Mutating a nanobody against the mini-circle protein from Luteococcus

Our target is the mini-circle protein from Luteococcus: MSTDRILLEFTLTKFDELFELIGGAGDELANRRPSAQGANSLYAIGAHVLGMVRFWSCTTNRGVEVERDRDAEFTATGSVAELLERAAVERERFITDVVSVRAHSVPARKPEGRDEQWLVSCHGVLLHVFEEICQHLGHAELTRDLLRG

Our starting nanobody, numbered sequentially along its chain, is: QVQLQESGGGLVQAGGSLRLSCAASGRKIIFRATGWYRQAPGKEREFVATIPGVGKINYADSVKGRFTISRDNAKNTVYLQMNSLKPEDTAVYYCAAANIYLGSDGTLDDFNAYWGQGTQVTVSS

Folding the sequences together gives this model.
């Protein structure tokens, strides 16, 4: 099993855990913001992760421009069932993006003004995606616990 | 990991119909390609149908037009509606699911698939 296949398996596992957590919260809880300043709802965390994954795996690594309204992600609300359907679509796109690039290749469209060490390869970008999903899963777990009281 | 449990098998006369169910627990099938395979005595397990999380449903040529795979995400269940059954459809039918689906021919990668215990379908002449 290649290194990128193992990374893909780990990333998808955490992706699934995040969206199953959000779906399990139900519409009301998932759309509620905690009272802590700057805290996001579970739904907004999910919406942001979908935008983030597509930006790195598709636009950055493959050079395919995709419209993204990052600010809208943080104010997003809606049905968790519809979010999970969107997540299923983006999950399949992510798998395609990962298998479509060589791990050692330079990303096709590196974001302007970014020079992080992991941007030197498509593999490094995918490690960053994994890192972000894990961080957001931890945030979502705490947010759920805070909202339940 | 996902746990899969098949049901709905049994004895049916040729020309008849059966509906198989595959109930999943532990993980959501909305994020997974799920499929049906079958194995007759003394034969290799063979592909029947696959429904991915998103995308094209695939059928083996031998069942096209007679079998229909479907999914109910709310019930976390996949179905196989089998019509116009023939004695050669006699087999143990297995449900399978995969976290990663890359098959261009519609089949699941056995190495990465989770399997149910199977349900017997017997078609008498």
């Amino acid at each position: 099993m290649s290194t990128d296949r193992i990374l893909l398996e780990f990333t998808l596992t955490k992706f699934d855990e995040l969206f199953e957590l959000i779906g399990g919260a139900g519409d009301e809880l998932a759309n509620r913001r905690p009272s802590a300043q700057g805290a996001n709802s579970l739904y907004a965390i999910g919406a942001h992760v979908l935008g983030m994954v597509r930006f790195w795996s598709c636009t950055t690594n493959r050079g395919v421009e995709v419209e993204r309204d990052r600010d809208a992600e943080f104010t997003a609300t809606g049905s968790v069932a519809e979010l999970l359907e969107r997540a299923a679509v983006e999950r399949e796109r992510f798998i395609t993006d990962v298998v479509s690039v060589r791990a050692h290749s330079v990303p096709a469209r590196k974001p302007e003004g970014r020079d992080e060490q992991w941007l030197v390869s498509c593999h490094g970008v995918l490690l960053h995606v994994f890192e972000e999903i894990c961080q957001h899963l931890g945030h979502a777990e705490l947010t759920r616990d805070l909202l339940r009281g | 990991q996902v746990q899969l449990q098949e049901s709905g098998g049994g004895l049916v006369q040729a020309g008849g119909s059966l509906r198989l169910s595959c109930a999943a627990s532990g993980r959501k099938i909305i994020f997974r390609a799920t499929g049906w395979y079958r194995q007759a005595p003394g034969k290799e397990r063979e592909f029947v149908a696959t429904i991915p999380g998103v995308g094209k449903i695939n059928y083996a040529d031998s069942v096209k037009g007679r079998f229909t795979i479907s999914r109910d995400n709310a019930k976390n269940t996949v179905y196989l509606q089998m019509n116009s059954l023939k004695p050669e459809d006699t087999a143990v039918y297995y449900c399978a699911a995969a976290n990663i689906y890359l098959g261009s021919d519609g089949t699941l990668d056995d190495f990465n698939a989770y399997w149910g215990q199977g349900t017997q379908v017997t078609v008498s002449s």

Every structure and binding effect described here is inferred by computation, not measured.

We begin with Ile100Arg + Tyr101Lys, in the binder's CDR3. Ile100 rests against the target's Arg5, Leu8, Glu9 and Leu12, while Tyr101 grazes the target's Glu92. Computed binding goes down sharply, and the starting design remains the incumbent, our best so far. The mutant cannot be placed reliably on the target. A charge beside two leucines is plausibly costly, but either mutation could be responsible.

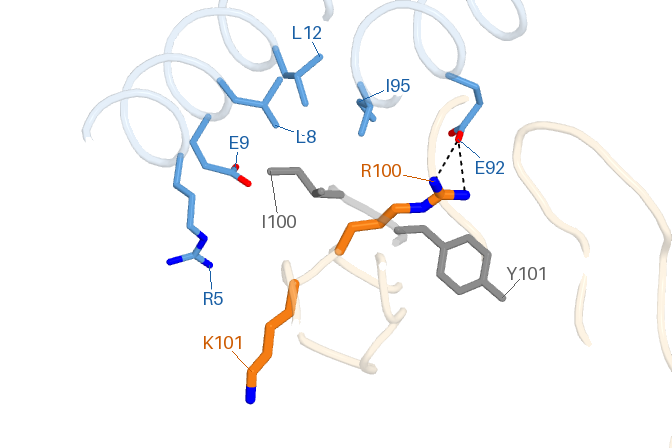
Ile100Arg + Tyr101Lys near the target's Leu8, Leu12 and Glu92, with old side chains gray, new ones orange and target residues blue. Dashes in these pictures mark polar contacts in a single prediction; only those that persist from model to model count as bonds in the text.

Next is Pro52Thr, in CDR2, where the proline has no lasting contact with the target. This mutant is predicted to bind better and becomes the incumbent. Thr52 only brushes the target's Glu92, but the neighboring Gly53 gains a backbone hydrogen bond to it, while the binder's Val54 leaves the target's Ala88. Removing proline may let the loop settle more favorably.

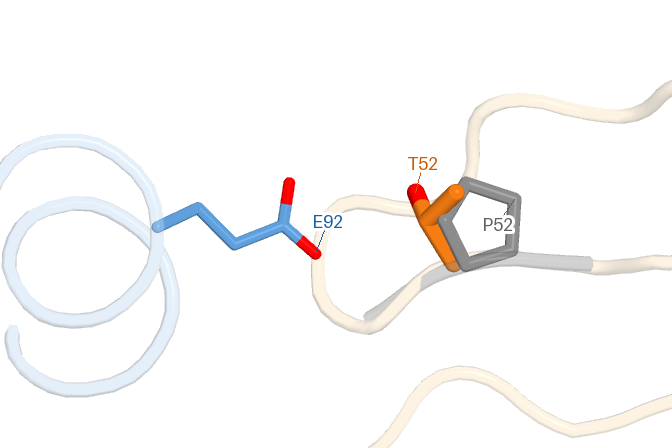
Pro52Thr beside the target's Glu92.

Now consider Phe31Asp, in CDR1. The ring nestles among the target's Asp16, Phe19, Ala87, Ala88 and Arg91, and the residue makes a backbone hydrogen bond to Arg91. Predicted binding is greatly reduced, so Phe31 stays. No dependable bound arrangement emerges. Aspartate probably leaves the pocket unfilled while bringing a like charge toward Asp16.

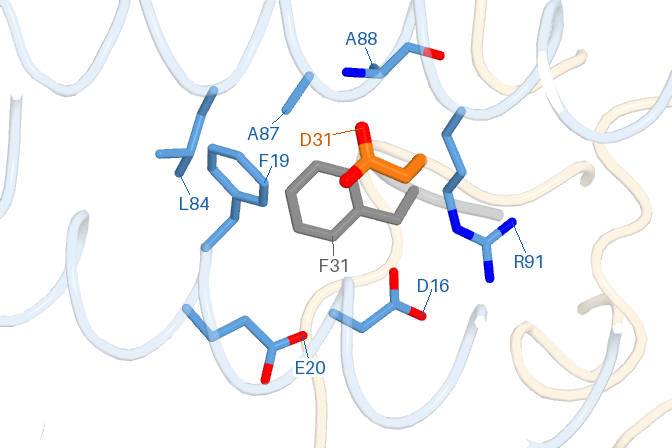
Phe31Asp laid onto the incumbent's pose, among the target's Asp16, Phe19 and Arg91.

Phe31Ser puts a small, neutral side chain into that same pocket. The modelled interface deteriorates severely, again without a trustworthy placement, and we keep the incumbent. Since serine carries no charge, losing the ring is the likeliest cause common to both mutants.

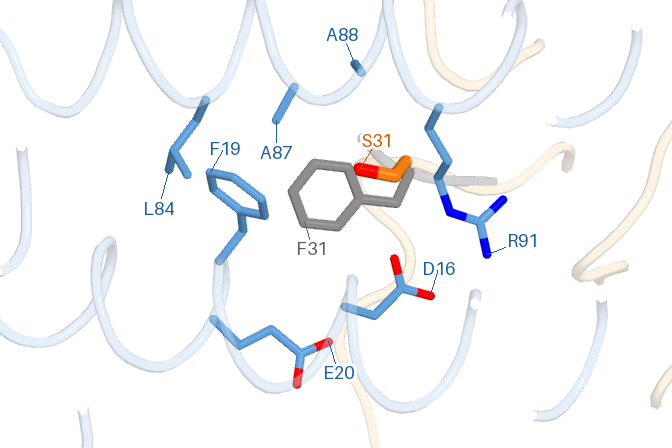
Phe31Ser among the target's Asp16, Phe19, Ala87, Ala88 and Arg91.

Ile30Phe + Val54Tyr introduces two aromatics. Ile30, in CDR1, lies against the target's Leu84 and Glu85, and Val54 against its Val89 and Glu92. The pair is predicted to bind worse and is dropped. Tyr54 keeps both partners and Phe30 only Leu84. The binder also loses Arg27's salt bridge to the target's Glu17, and backbone hydrogen bonds from Lys28 to Glu20 and Gly53 to Glu92. The added bulk may displace both loops.

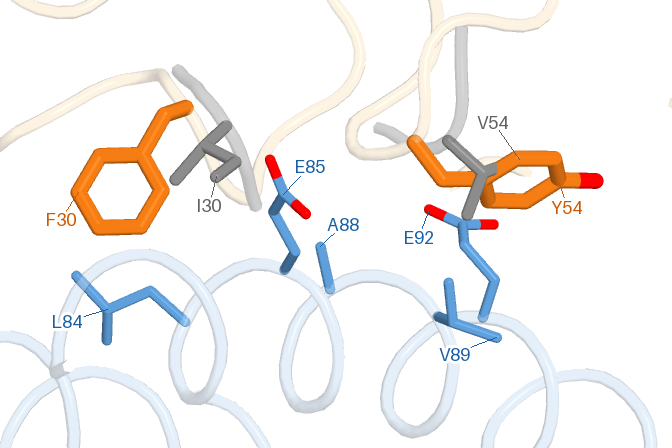
Ile30Phe + Val54Tyr along the target's Leu84, Glu85, Val89 and Glu92.

Val54Ala shortens the side chain facing the target's Val89 and Glu92. Computed binding goes up, giving us a new incumbent. Alanine retains both contacts and makes a backbone hydrogen bond to Glu92 in place of Gly53's, although the binder's Asn112 loses a hydrogen bond to the target's Glu9. A smaller residue probably lets CDR2 sit more comfortably against the helix.

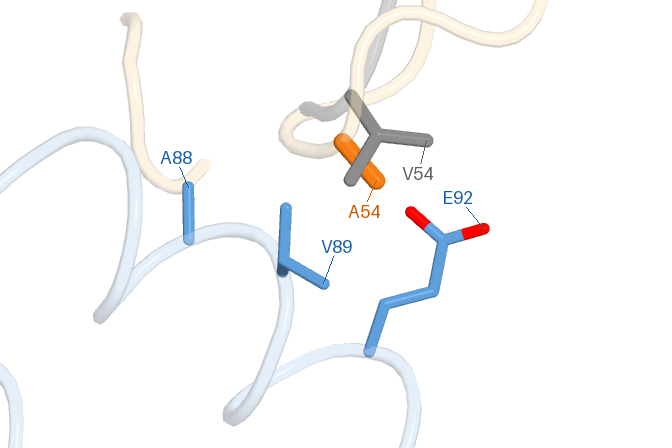
Val54Ala facing the target's Ala88, Val89 and Glu92.

We turn to Ile30Arg + Leu102Ile. Ile30 contacts the target's Leu84 and Glu85, while Leu102, in CDR3, currently has no regular partner. Predicted binding is essentially unchanged, and the incumbent stands. Arg30 skims the target's Leu84, Glu85 and Ala88, and Ile102 its Ile95 and Val99. Hydrogen bonds appear elsewhere to the target's Glu9 and Glu92, but the binder's Arg32 loses its salt bridge to Asp16, so gains and losses may cancel.

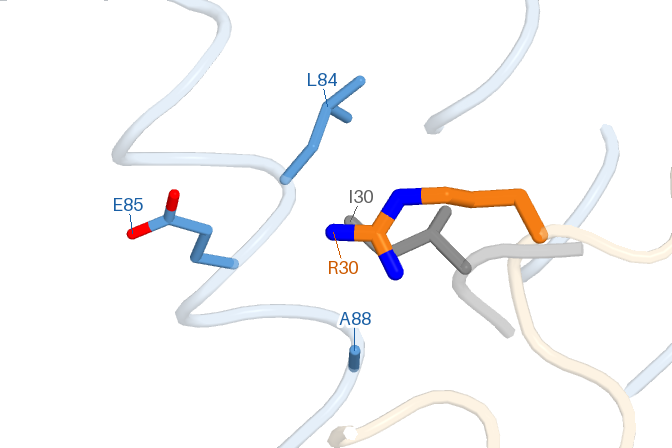
Ile30Arg beside the target's Leu84, Glu85 and Ala88.

In Thr52Val + Tyr101Thr, we replace a threonine that by now hydrogen-bonds to the target's Glu92 and a tyrosine that grazes its Ile95. This mutant is predicted to bind far worse, and neither mutation is kept. Val52 only brushes Glu92, Thr101 finds no stable partner, and Gly53 regains its bond to Glu92. Valine has threonine's shape without the hydroxyl, which suggests one cause, but losing the tyrosine could matter as much.

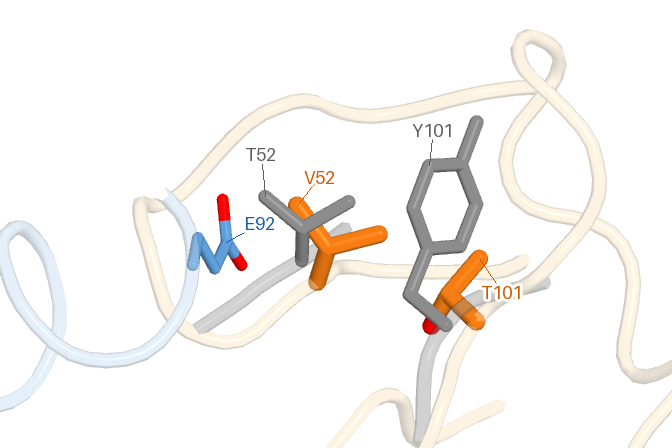
Thr52Val + Tyr101Thr with the target's Glu92.

Ile30Leu + Phe31Asp + Gly53Tyr spans two loops. Ile30 meets the target's Leu84 and Glu85, Phe31 fills its pocket, and Gly53 lightly touches the target's Ala88 and Glu92. Computed binding goes down steeply, so we discard all three. The binder's position becomes uncertain. Phe31Asp had that effect alone, so we learn little about its companions.

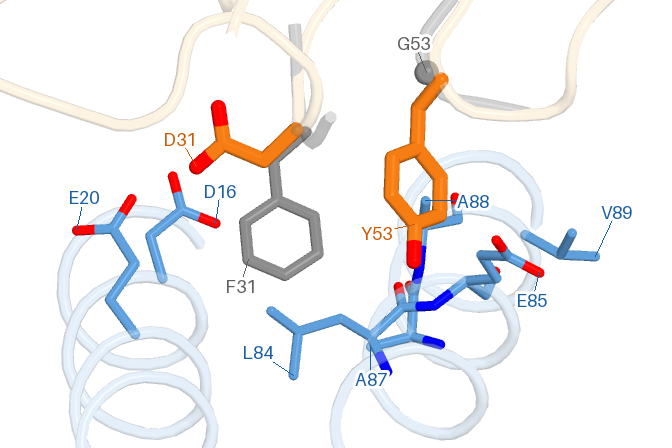
Phe31Asp + Gly53Tyr laid onto the incumbent's pose, near the target's Asp16, Ala87, Ala88 and Val89.

Lys28Thr + Ile30Arg stays within CDR1, where Lys28 leans on the target's Glu20 and Leu84, and Ile30 on its Leu84 and Glu85. Predicted binding is about the same, leaving the incumbent in place. Thr28 keeps Glu20, and Arg30 keeps both partners. Again, hydrogen bonds to Glu9 and Glu92 appear as Arg32's salt bridge goes. These two positions seem fairly tolerant.

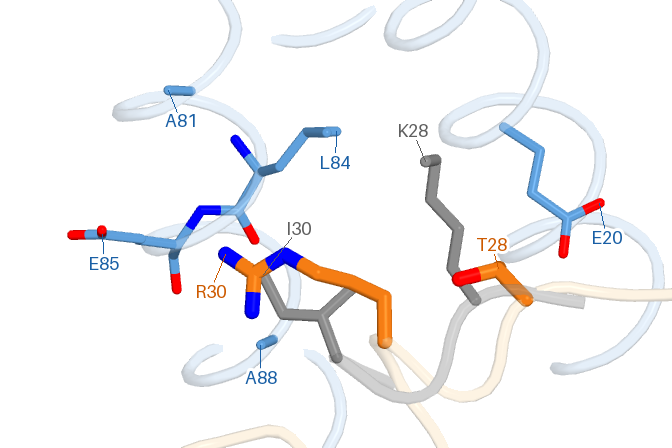
Lys28Thr + Ile30Arg near the target's Glu20, Leu84 and Glu85.

Phe31Trp enlarges the ring held between the target's Asp16 and Phe19 on one helix and Leu84, Ala87, Ala88 and Arg91 on another. The modelled interface deteriorates, and phenylalanine stays. Tryptophan keeps those contacts and adds Glu20, and CDR3 gains polar links to the target's Arg5 and Glu9. However, the binder's Ile30 comes away from Leu84 and Glu85. Perhaps the larger ring fits only at its neighbor's expense.

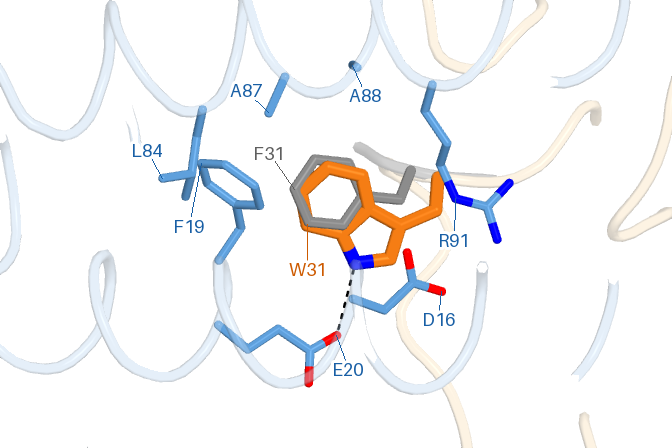
Phe31Trp among the target's Asp16, Phe19, Glu20, Leu84 and Arg91.

Over in CDR3, we have Asn99Phe + Ser104Leu + Asn112Met. Asn99 makes a backbone hydrogen bond to the target's Arg91, Ser104 has no lasting contact, and Asn112 grazes the target's Arg5 and Glu9. The modelled interface improves, and all three are carried forward. Phe99 preserves the backbone bond and lies against the target's Glu9, Leu12 and Thr13, while neither Leu104 nor Met112 engages steadily. The binder's Phe31 also reaches Glu20. New packing by Phe99 is a plausible explanation, though no mutant isolates it.

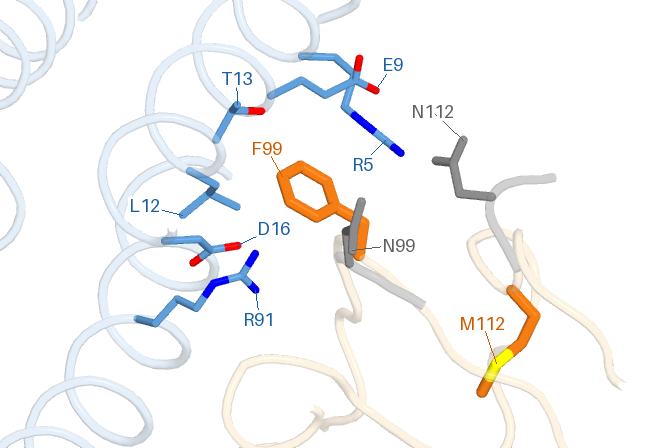
Asn99Phe + Asn112Met near the target's Arg5, Glu9, Leu12, Thr13 and Arg91.

Now take Arg32Tyr + Asp105Ser. Arg32, in CDR1, forms a salt bridge with the target's Asp16 but sits near its positively charged Arg91; Asp105, in CDR3, has no regular partner. Predicted binding is improved, making this the incumbent. Neither new residue holds a contact. Instead, the binder's Lys56 gains a salt bridge to the target's Glu92, and Tyr101 rests on and hydrogen-bonds to that glutamate, while CDR1 gives up some packing on Leu84 and Glu20. Relieving repulsion may let the binder reseat, but either mutation could contribute.

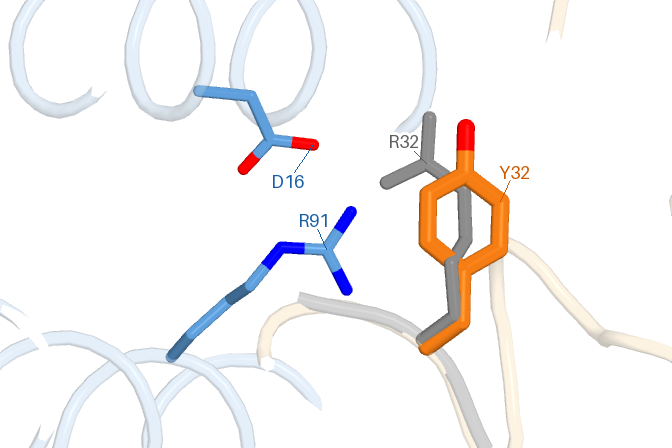
Arg32Tyr beside the target's Asp16 and Arg91.

Tyr101Asp changes the residue whose packing and hydrogen bond now engage the target's Glu92. Computed binding goes down, so we retain tyrosine. Asp101 loses both interactions and merely brushes the target's Ile95, and the adjacent Leu102 leaves the target's Val99. A short acidic side chain probably cannot replace the ring, and Glu92 may repel it.

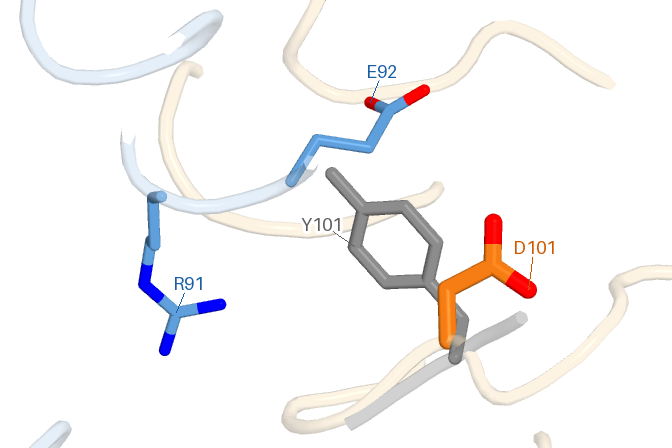
Tyr101Asp near the target's Arg91 and Glu92.

Tyr101Arg + Asp109Ser offers Glu92 a positive charge in place of that tyrosine, and changes a CDR3 aspartate with no persistent contact. The mutant is predicted to bind much worse and is set aside. Arg101 forms no salt bridge and just grazes the target's Val99. In CDR1, Lys28 loses the target's Glu20, and Ile30 trades Ala88 for Leu84. Opposite charge seems no substitute for tyrosine's fit, although Asp109Ser may share the blame.

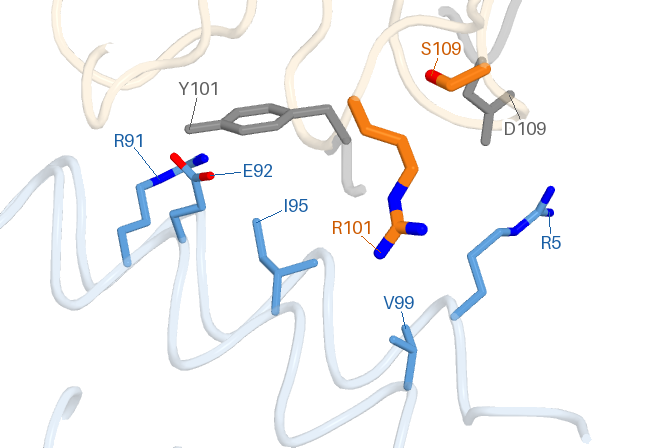
Tyr101Arg + Asp109Ser with the target's Arg5, Glu92, Ile95 and Val99.

Phe111Ile replaces a CDR3 ring that lies against the target's Arg5. Predicted binding is practically unchanged, and the incumbent stays. Isoleucine makes only a glancing contact with Arg5, suggesting that this packing contributes little.

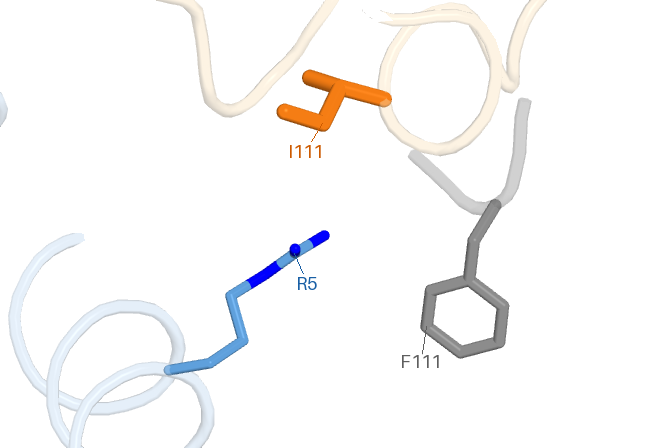
Phe111Ile beside the target's Arg5, with the old binder laid onto the new pose.

Our best design therefore carries Arg32Tyr + Pro52Thr + Val54Ala + Asn99Phe + Ser104Leu + Asp105Ser + Asn112Met. It is predicted to bind far better than the start, with a confidently modelled interface. Its sequence is: QVQLQESGGGLVQAGGSLRLSCAASGRKIIFYATGWYRQAPGKEREFVATITGAGKINYADSVKGRFTISRDNAKNTVYLQMNSLKPEDTAVYYCAAAFIYLGLSGTLDDFMAYWGQGTQVTVSS

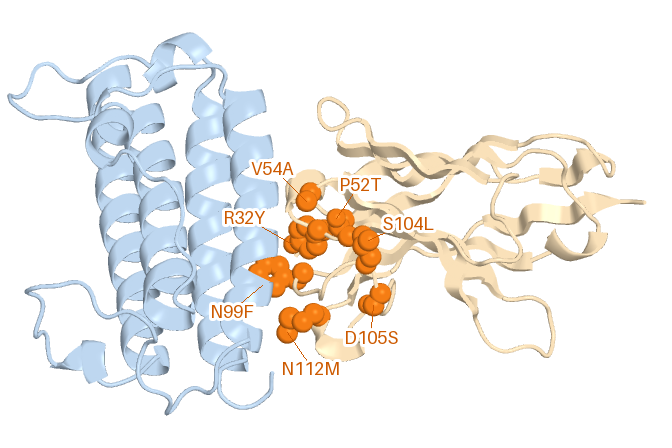
The whole final complex, with the target pale blue, the binder pale orange and side chains that differ from the start as orange spheres.

So what does this target want? The predictions favor phenylalanine at binder position 31, in the pocket lined by the target's Asp16, Phe19, Ala87, Ala88 and Arg91. They also favor surrounding the target's Glu92, with a hydrogen-bonding threonine at binder position 52, a small alanine at 54, tyrosine at 101 and a salt bridge from Lys56, which is never itself varied. Hydrophobic side chains at 99 and 100 appear to suit the helix around the target's Leu12, and a neutral residue at 32 may be preferable near its Arg91, though that evidence comes from combined mutations.

Binder positions 28, 30, 102 and 111 allow some latitude. The predictions argue against small polar residues or tryptophan at 31, aromatics at 30 and 54 together, positive charges at 100 and 101 together, and giving up Tyr101. On this glutamate-rich surface, they favor a close fit and well-placed hydrogen bonds over simply adding positive charge.